Biochemist: Which surface of the target does this minibinder cover? The target is a heavy-metal-associated domain-containing protein from Algoriphagus, possibly just one domain of it.

Target sequence: MNLLSENIFPGDLGKTFLVNTNSQKDLTKIKDALTNLEQIDRVEIHAETYPVEISVFVNTLVPISLIEEKVFEIGCHALPKGPVIP

Starting binder, 91 residues: MSFDQALVKRLRVYVFMIRDAFDEGTYSKKGLLRFVGDARENINAARAYLKTQERIAKSGRRRRMVRRYLRQVAEARRSLNRVEREIRAAS

This is the structural model for those sequences.
């Protein structure tokens, strides 16, 4: 199992996800839910293109699955950007 | 959730997002087919990874689990092929 490919590391790079919504209502719910988590510093939304991208910046090691699960709870999907096999 | 399970789920999400983009109707055929190409590369990579996992599996239980995931990857490929055909047929 590759720890580097399954986690978001603290720092300036963050981790970008593709999301399957461009609804401002959904995007606001996602941002609020994620920023409520102590481990997450900020969420940037880039809605200029489809799929919409969100970038998640963390202050401690955070599993990518946590983001996927939180977005799913809202009724949307998040896909980590990049190759599925690193 | 295991890495293999997450991998297969992500392939399903990939295909779902392509269908959403196609149904929305605001993207060019070329743009959608680029997205299809990216998804296909990821499906191929996942299949290759899982075929290796099948070959090196140390137990029958592990091998059967990997075969189950390989079937799910095949389903994702079929779904991708179907949406690709719809994209190519659209005027």

Structural biologist: It covers strand residues L18, L79 and P80, helical E68, and loop residues including M1, E6, N20, Y50, P51, H77, V84 and I85, using its first two helices and the loop between them. Every structure and outcome here comes from computation, not measurement.

Biochemist: Each round is compared with the baseline, the best design so far. What does the binder edit Y14F do?

Structural biologist: It is predicted to destabilize the complex severely. Y14, in helix 1, rests against target L79, but phenylalanine yields no reliable bound arrangement. The missing hydroxyl apparently matters, though the contacts don't show why.

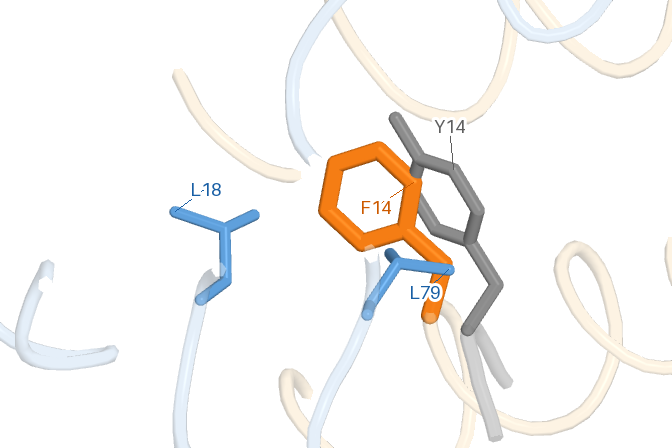
Y14F beside target L18 and L79, with the old side chain gray, the new one orange and target residues blue. Here and below, any dashes link polar atoms that lie close in one sampled model; the discussion ignores those that don't recur across predictions.

Biochemist: And F3Y, near the start of helix 1?

Structural biologist: The modelled interface deteriorates sharply. Phenylalanine touches target M1, E6 and I85, whereas tyrosine keeps only M1 and I85. In this setting, the added hydroxyl may shift the ring.

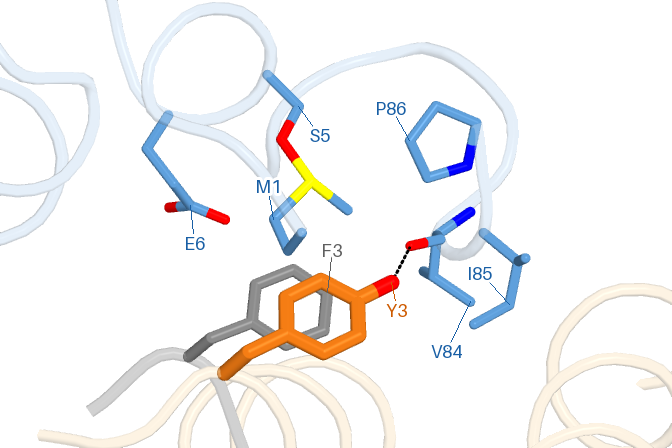
F3Y with target M1, E6 and I85 and their neighbors.

Biochemist: What about A46I in helix 2?

Structural biologist: That design is far less likely to bind, by the model. Alanine just grazes target I85, and with isoleucine the binder cannot be placed confidently. There may be no room for a branched side chain.

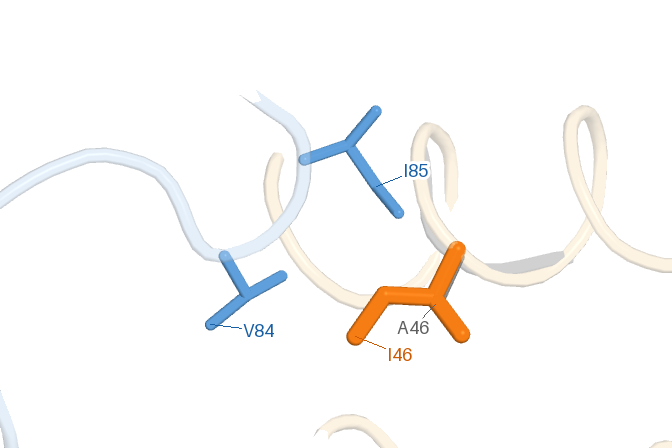
A46I laid onto the earlier design's pose, near target V84 and I85.

Biochemist: How does Y14H fare?

Structural biologist: It is predicted to stabilize the complex, and becomes the baseline. Histidine lies against target L79 just as tyrosine does, so the contacts leave the gain unexplained. Perhaps a ring with polar nitrogens suits this spot.

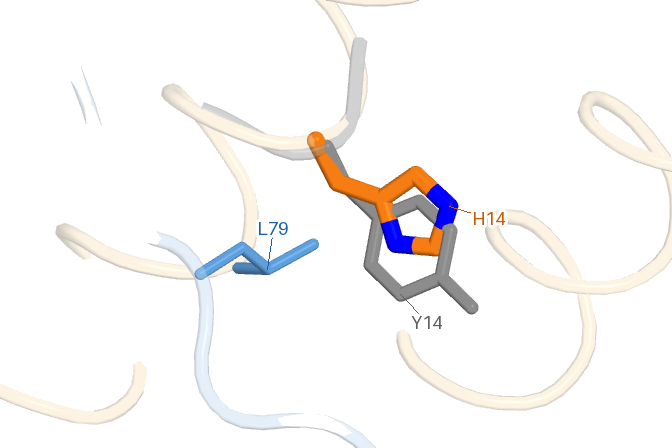
Y14H next to target L79.

Biochemist: With H14 in place, what does Y27M do in the loop?

Structural biologist: The modelled interface improves, so M27 is carried forward. Tyrosine meets target Y50, while methionine reaches both Y50 and P51, and binder T26 now touches Y50 too. A flexible, nonpolar chain probably fits around those target rings more easily.

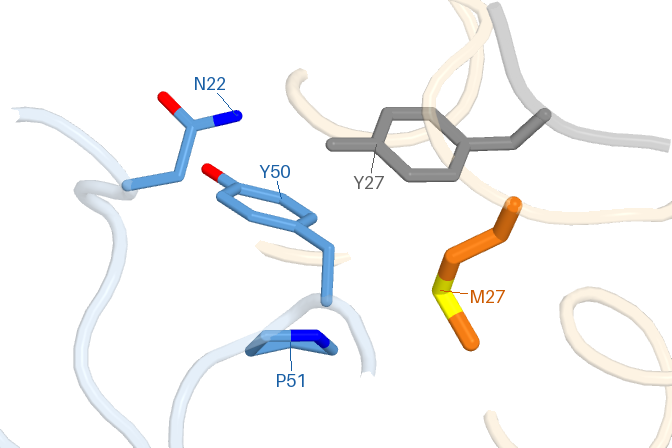
Y27M among target N22, Y50 and P51.

Biochemist: What comes of D20E, in helix 1?

Structural biologist: It is predicted to be advantageous and joins the baseline. Aspartate hydrogen-bonds to target Y50; glutamate bonds to target N20 instead, while binder M17 loses contact with target V19. The charge is unchanged, so the extra reach plausibly allows a better-placed bond.

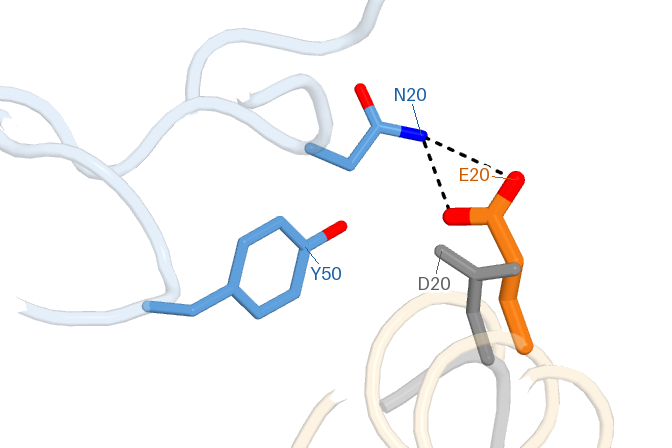
D20E with target N20 and Y50.

Biochemist: And V13I, on the same helix?

Structural biologist: The modelled interface holds level, and the baseline keeps valine. Both residues contact target H77 and L79. Binder R10 gains a contact with L79, without evident benefit.

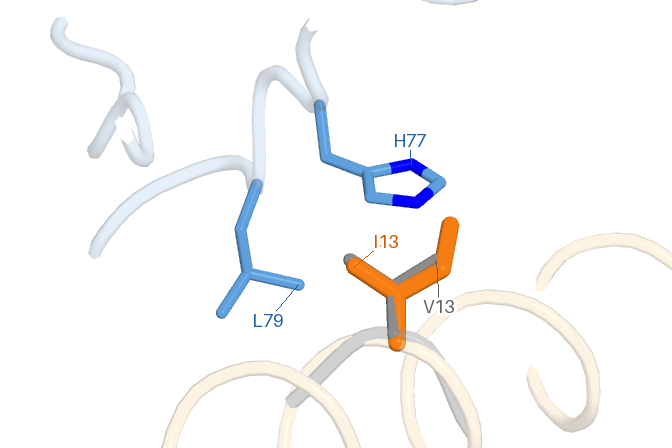
V13I beside target H77 and L79.

Biochemist: What happens with T26L in the loop?

Structural biologist: It is predicted to be tolerated, without gain, so it isn't kept. Leucine takes over threonine's contact with target Y50, and binder Y49 loses touch with target M1.

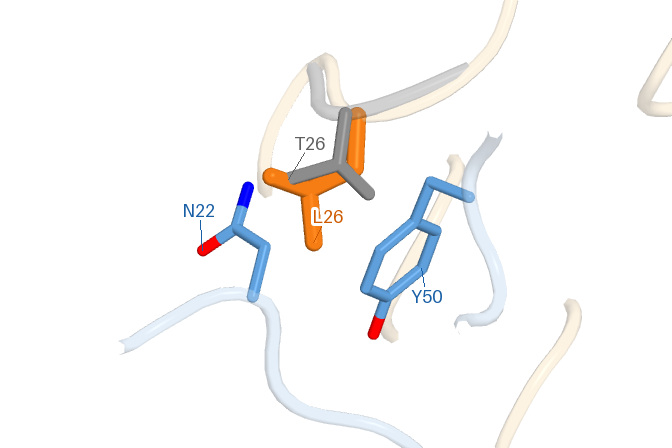
T26L near target N22 and Y50.

Biochemist: How about M17Y in helix 1?

Structural biologist: It is predicted to be highly damaging. Methionine nestles among target L18, N20, P51 and L79, and tyrosine leaves no dependable model of the complex. A rigid ring probably cannot follow the space that methionine bends into.

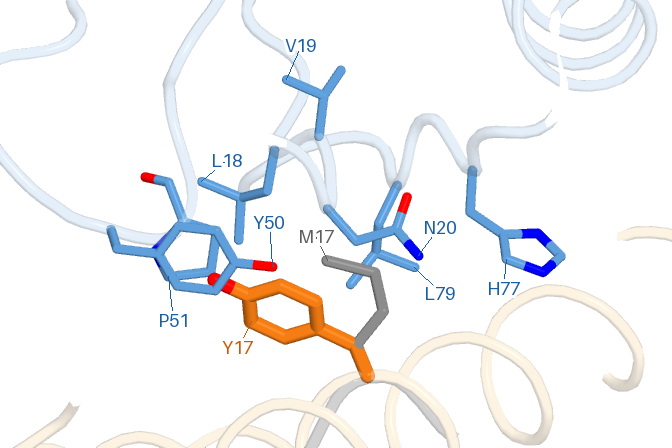
M17Y laid onto the earlier design's pose, amid target residues including L18, N20, P51 and L79.

Biochemist: Back in the loop, what does T26V give?

Structural biologist: A design about as likely to bind, by the model, so threonine stays. The similarly shaped valine also touches target Y50, suggesting that threonine's hydroxyl is dispensable.

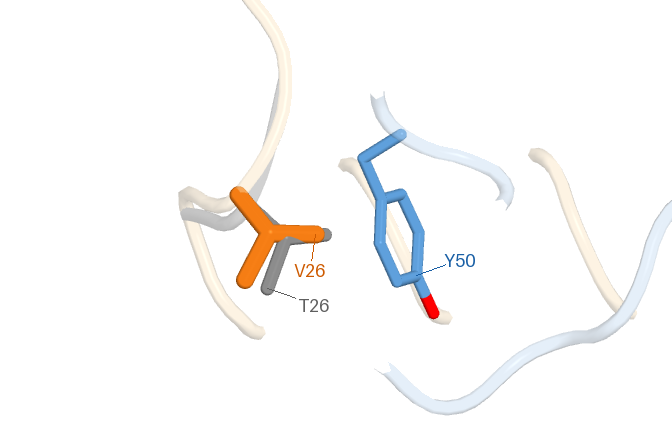
T26V next to target Y50.

Biochemist: And the round with H14W?

Structural biologist: Predicted stability is about the same, and histidine remains. Tryptophan keeps target L79 and adds V84, which binder L11 now also contacts. A larger ring fits, then, but more contact need not mean a better design.

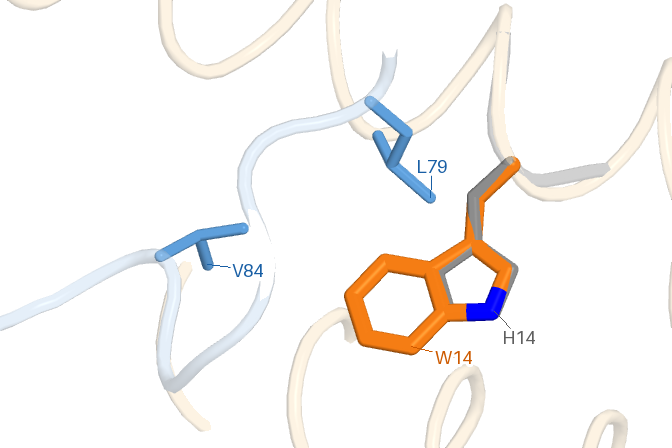
H14W with target L79 and V84.

Biochemist: What does F3Y do on the current baseline?

Structural biologist: This time it is predicted to be tolerated, though not adopted. Tyrosine keeps target E6 but gives up M1 and I85, and binder Y49 also loses M1. The contacts don't explain the milder result; the intervening edits may make this end less critical.

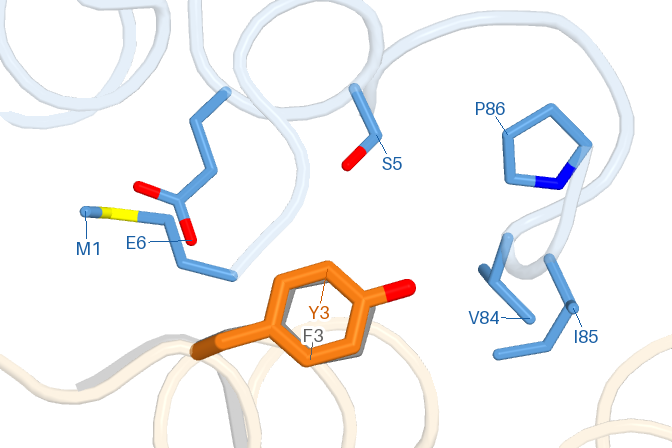
F3Y near target residues including M1, E6 and I85.

Biochemist: What about N42F in helix 2?

Structural biologist: The modelled interface deteriorates greatly. Asparagine both touches target V84 and hydrogen-bonds to its backbone. Phenylalanine still touches it but cannot make that bond, and binder L7 loses V84 as well. The bond likely helps hold this target loop in position.

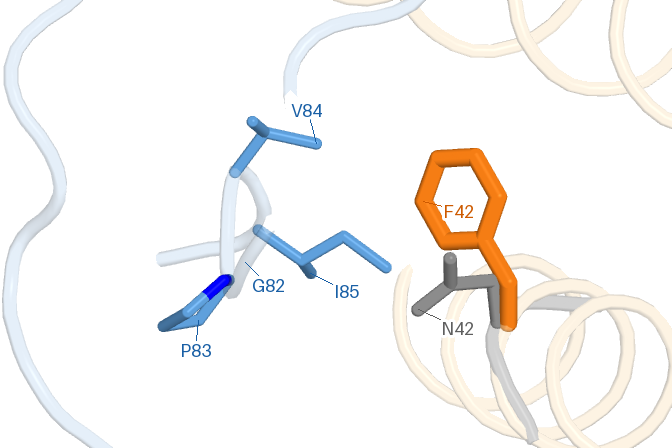
N42F alongside target G82, P83, V84 and I85.

Biochemist: How does H14I compare?

Structural biologist: By the model, binding becomes much less likely. Histidine's contact with target L79 gives way to an uncertain placement of the binder. Since phenylalanine also fares badly, unlike tyrosine, histidine and tryptophan, I infer a preference for a ring with a polar group, although no hydrogen-bond partner appears.

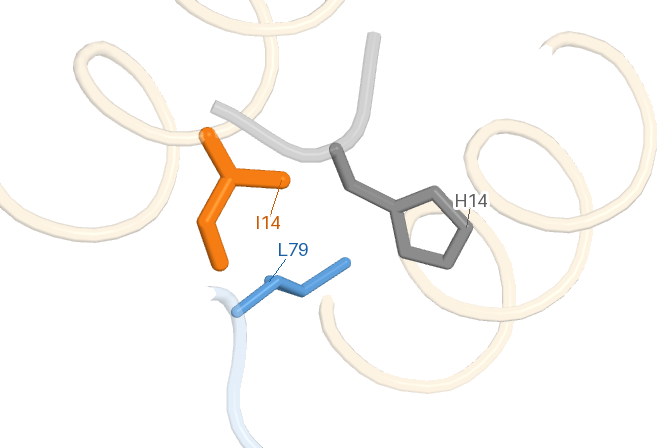
H14I beside target L79.

Biochemist: And A76L, in helix 3?

Structural biologist: It is predicted to be neutral, and alanine stays. Neither side chain makes lasting contact with the target, which probably accounts for that.

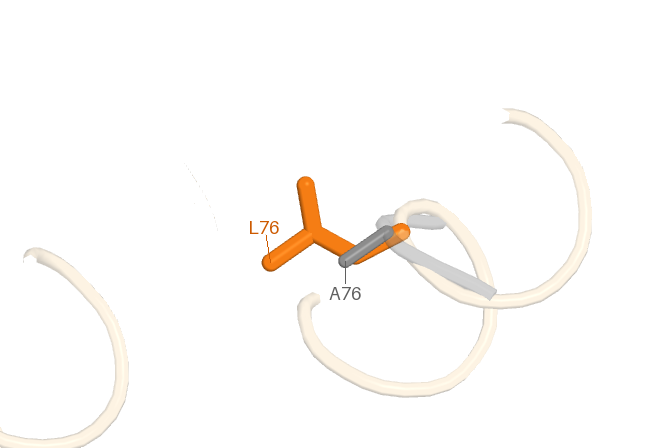
A76L, with no target residue close enough to draw.

Biochemist: What is the effect of M27F in the loop?

Structural biologist: It is predicted to destabilize the complex badly. Methionine spans target Y50 and P51, while phenylalanine gives no trustworthy bound structure. With tyrosine also inferior here, flexibility seems to count for more than aromatic bulk.

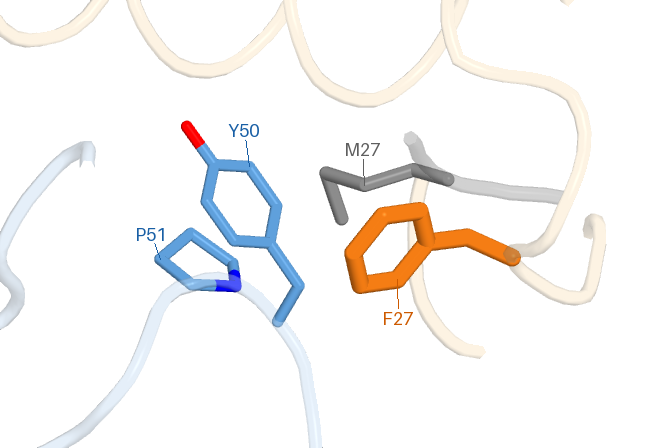
M27F with target Y50 and P51.

Biochemist: What about L11I in helix 1?

Structural biologist: The modelled interface is no better or worse, so leucine is retained. Its faint contact with target V84 disappears with isoleucine, while binder F35 picks up target L79. Position 11 looks peripheral.

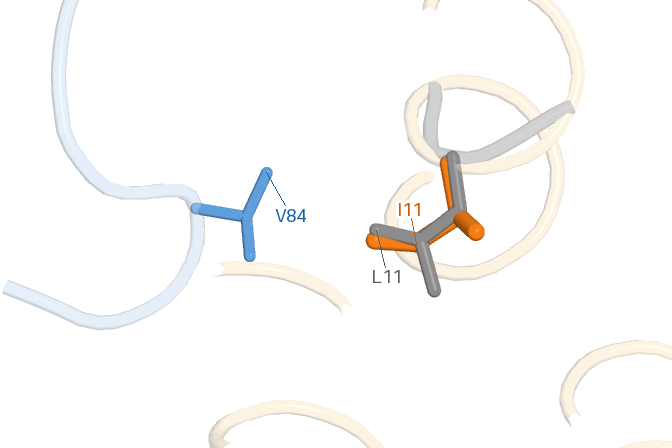
L11I near target V84.

Biochemist: How does A45G fare in helix 2?

Structural biologist: It is predicted to be tolerated, leaving the baseline unchanged. Alanine sits against target I85, which glycine only brushes, so that methyl group appears to contribute little.

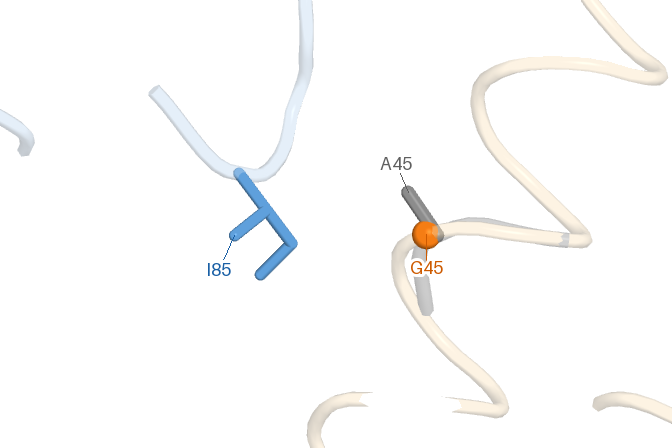
A45G next to target I85.

Biochemist: And F16Y in helix 1?

Structural biologist: The predicted likelihood of binding hardly moves, and phenylalanine stays. Either ring lies against target H77, and the hydroxyl finds no new partner.

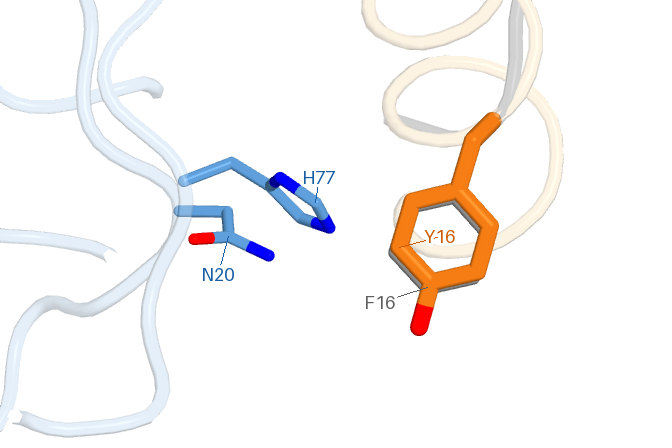
F16Y beside target N20 and H77.

Biochemist: Which design is best overall?

Structural biologist: The one combining Y14H, Y27M and D20E. By the model, it is far more likely to bind than the start, and its interface is predicted with confidence.

Its sequence: MSFDQALVKRLRVHVFMIREAFDEGTMSKKGLLRFVGDARENINAARAYLKTQERIAKSGRRRRMVRRYLRQVAEARRSLNRVEREIRAAS

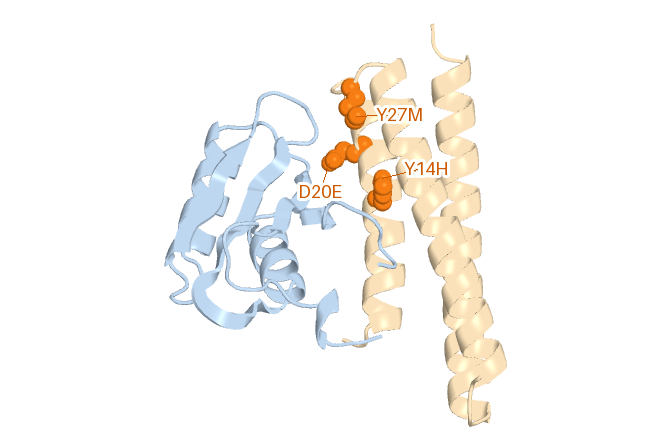
The whole final complex, target pale blue and binder pale orange, with the side chains changed by Y14H, D20E and Y27M as orange spheres.

Biochemist: So what does this target want from a binder?

Structural biologist: The predictions favor flexible, nonpolar side chains at binder positions 17 and 27, with one methionine among target L18, N20, P51 and L79 and another across Y50 and P51. Over target L79, they favor a ring with a polar group at position 14, preferably histidine or tryptophan. For hydrogen bonds, they favor binder E20 reaching target N20, and binder N42 meeting the backbone of target V84.

Around these, binder F3, L7 and Y49 cover target I85, binder V13 and F16 meet target H77, and binder F35 touches target L18 and P51. Binder K9 and R10 form salt bridges with target E68, and R10 with target E6 too, though no round tests them.

The predictions argue against tyrosine at 17, phenylalanine or tyrosine at 27, phenylalanine at 42, purely nonpolar residues at 14 and branched bulk at 46. Tyrosine at 3 is risky, depending on the rest of the design. Positions 11, 13, 16, 26, 45 and 76 accept the edits tried, but gain nothing from them.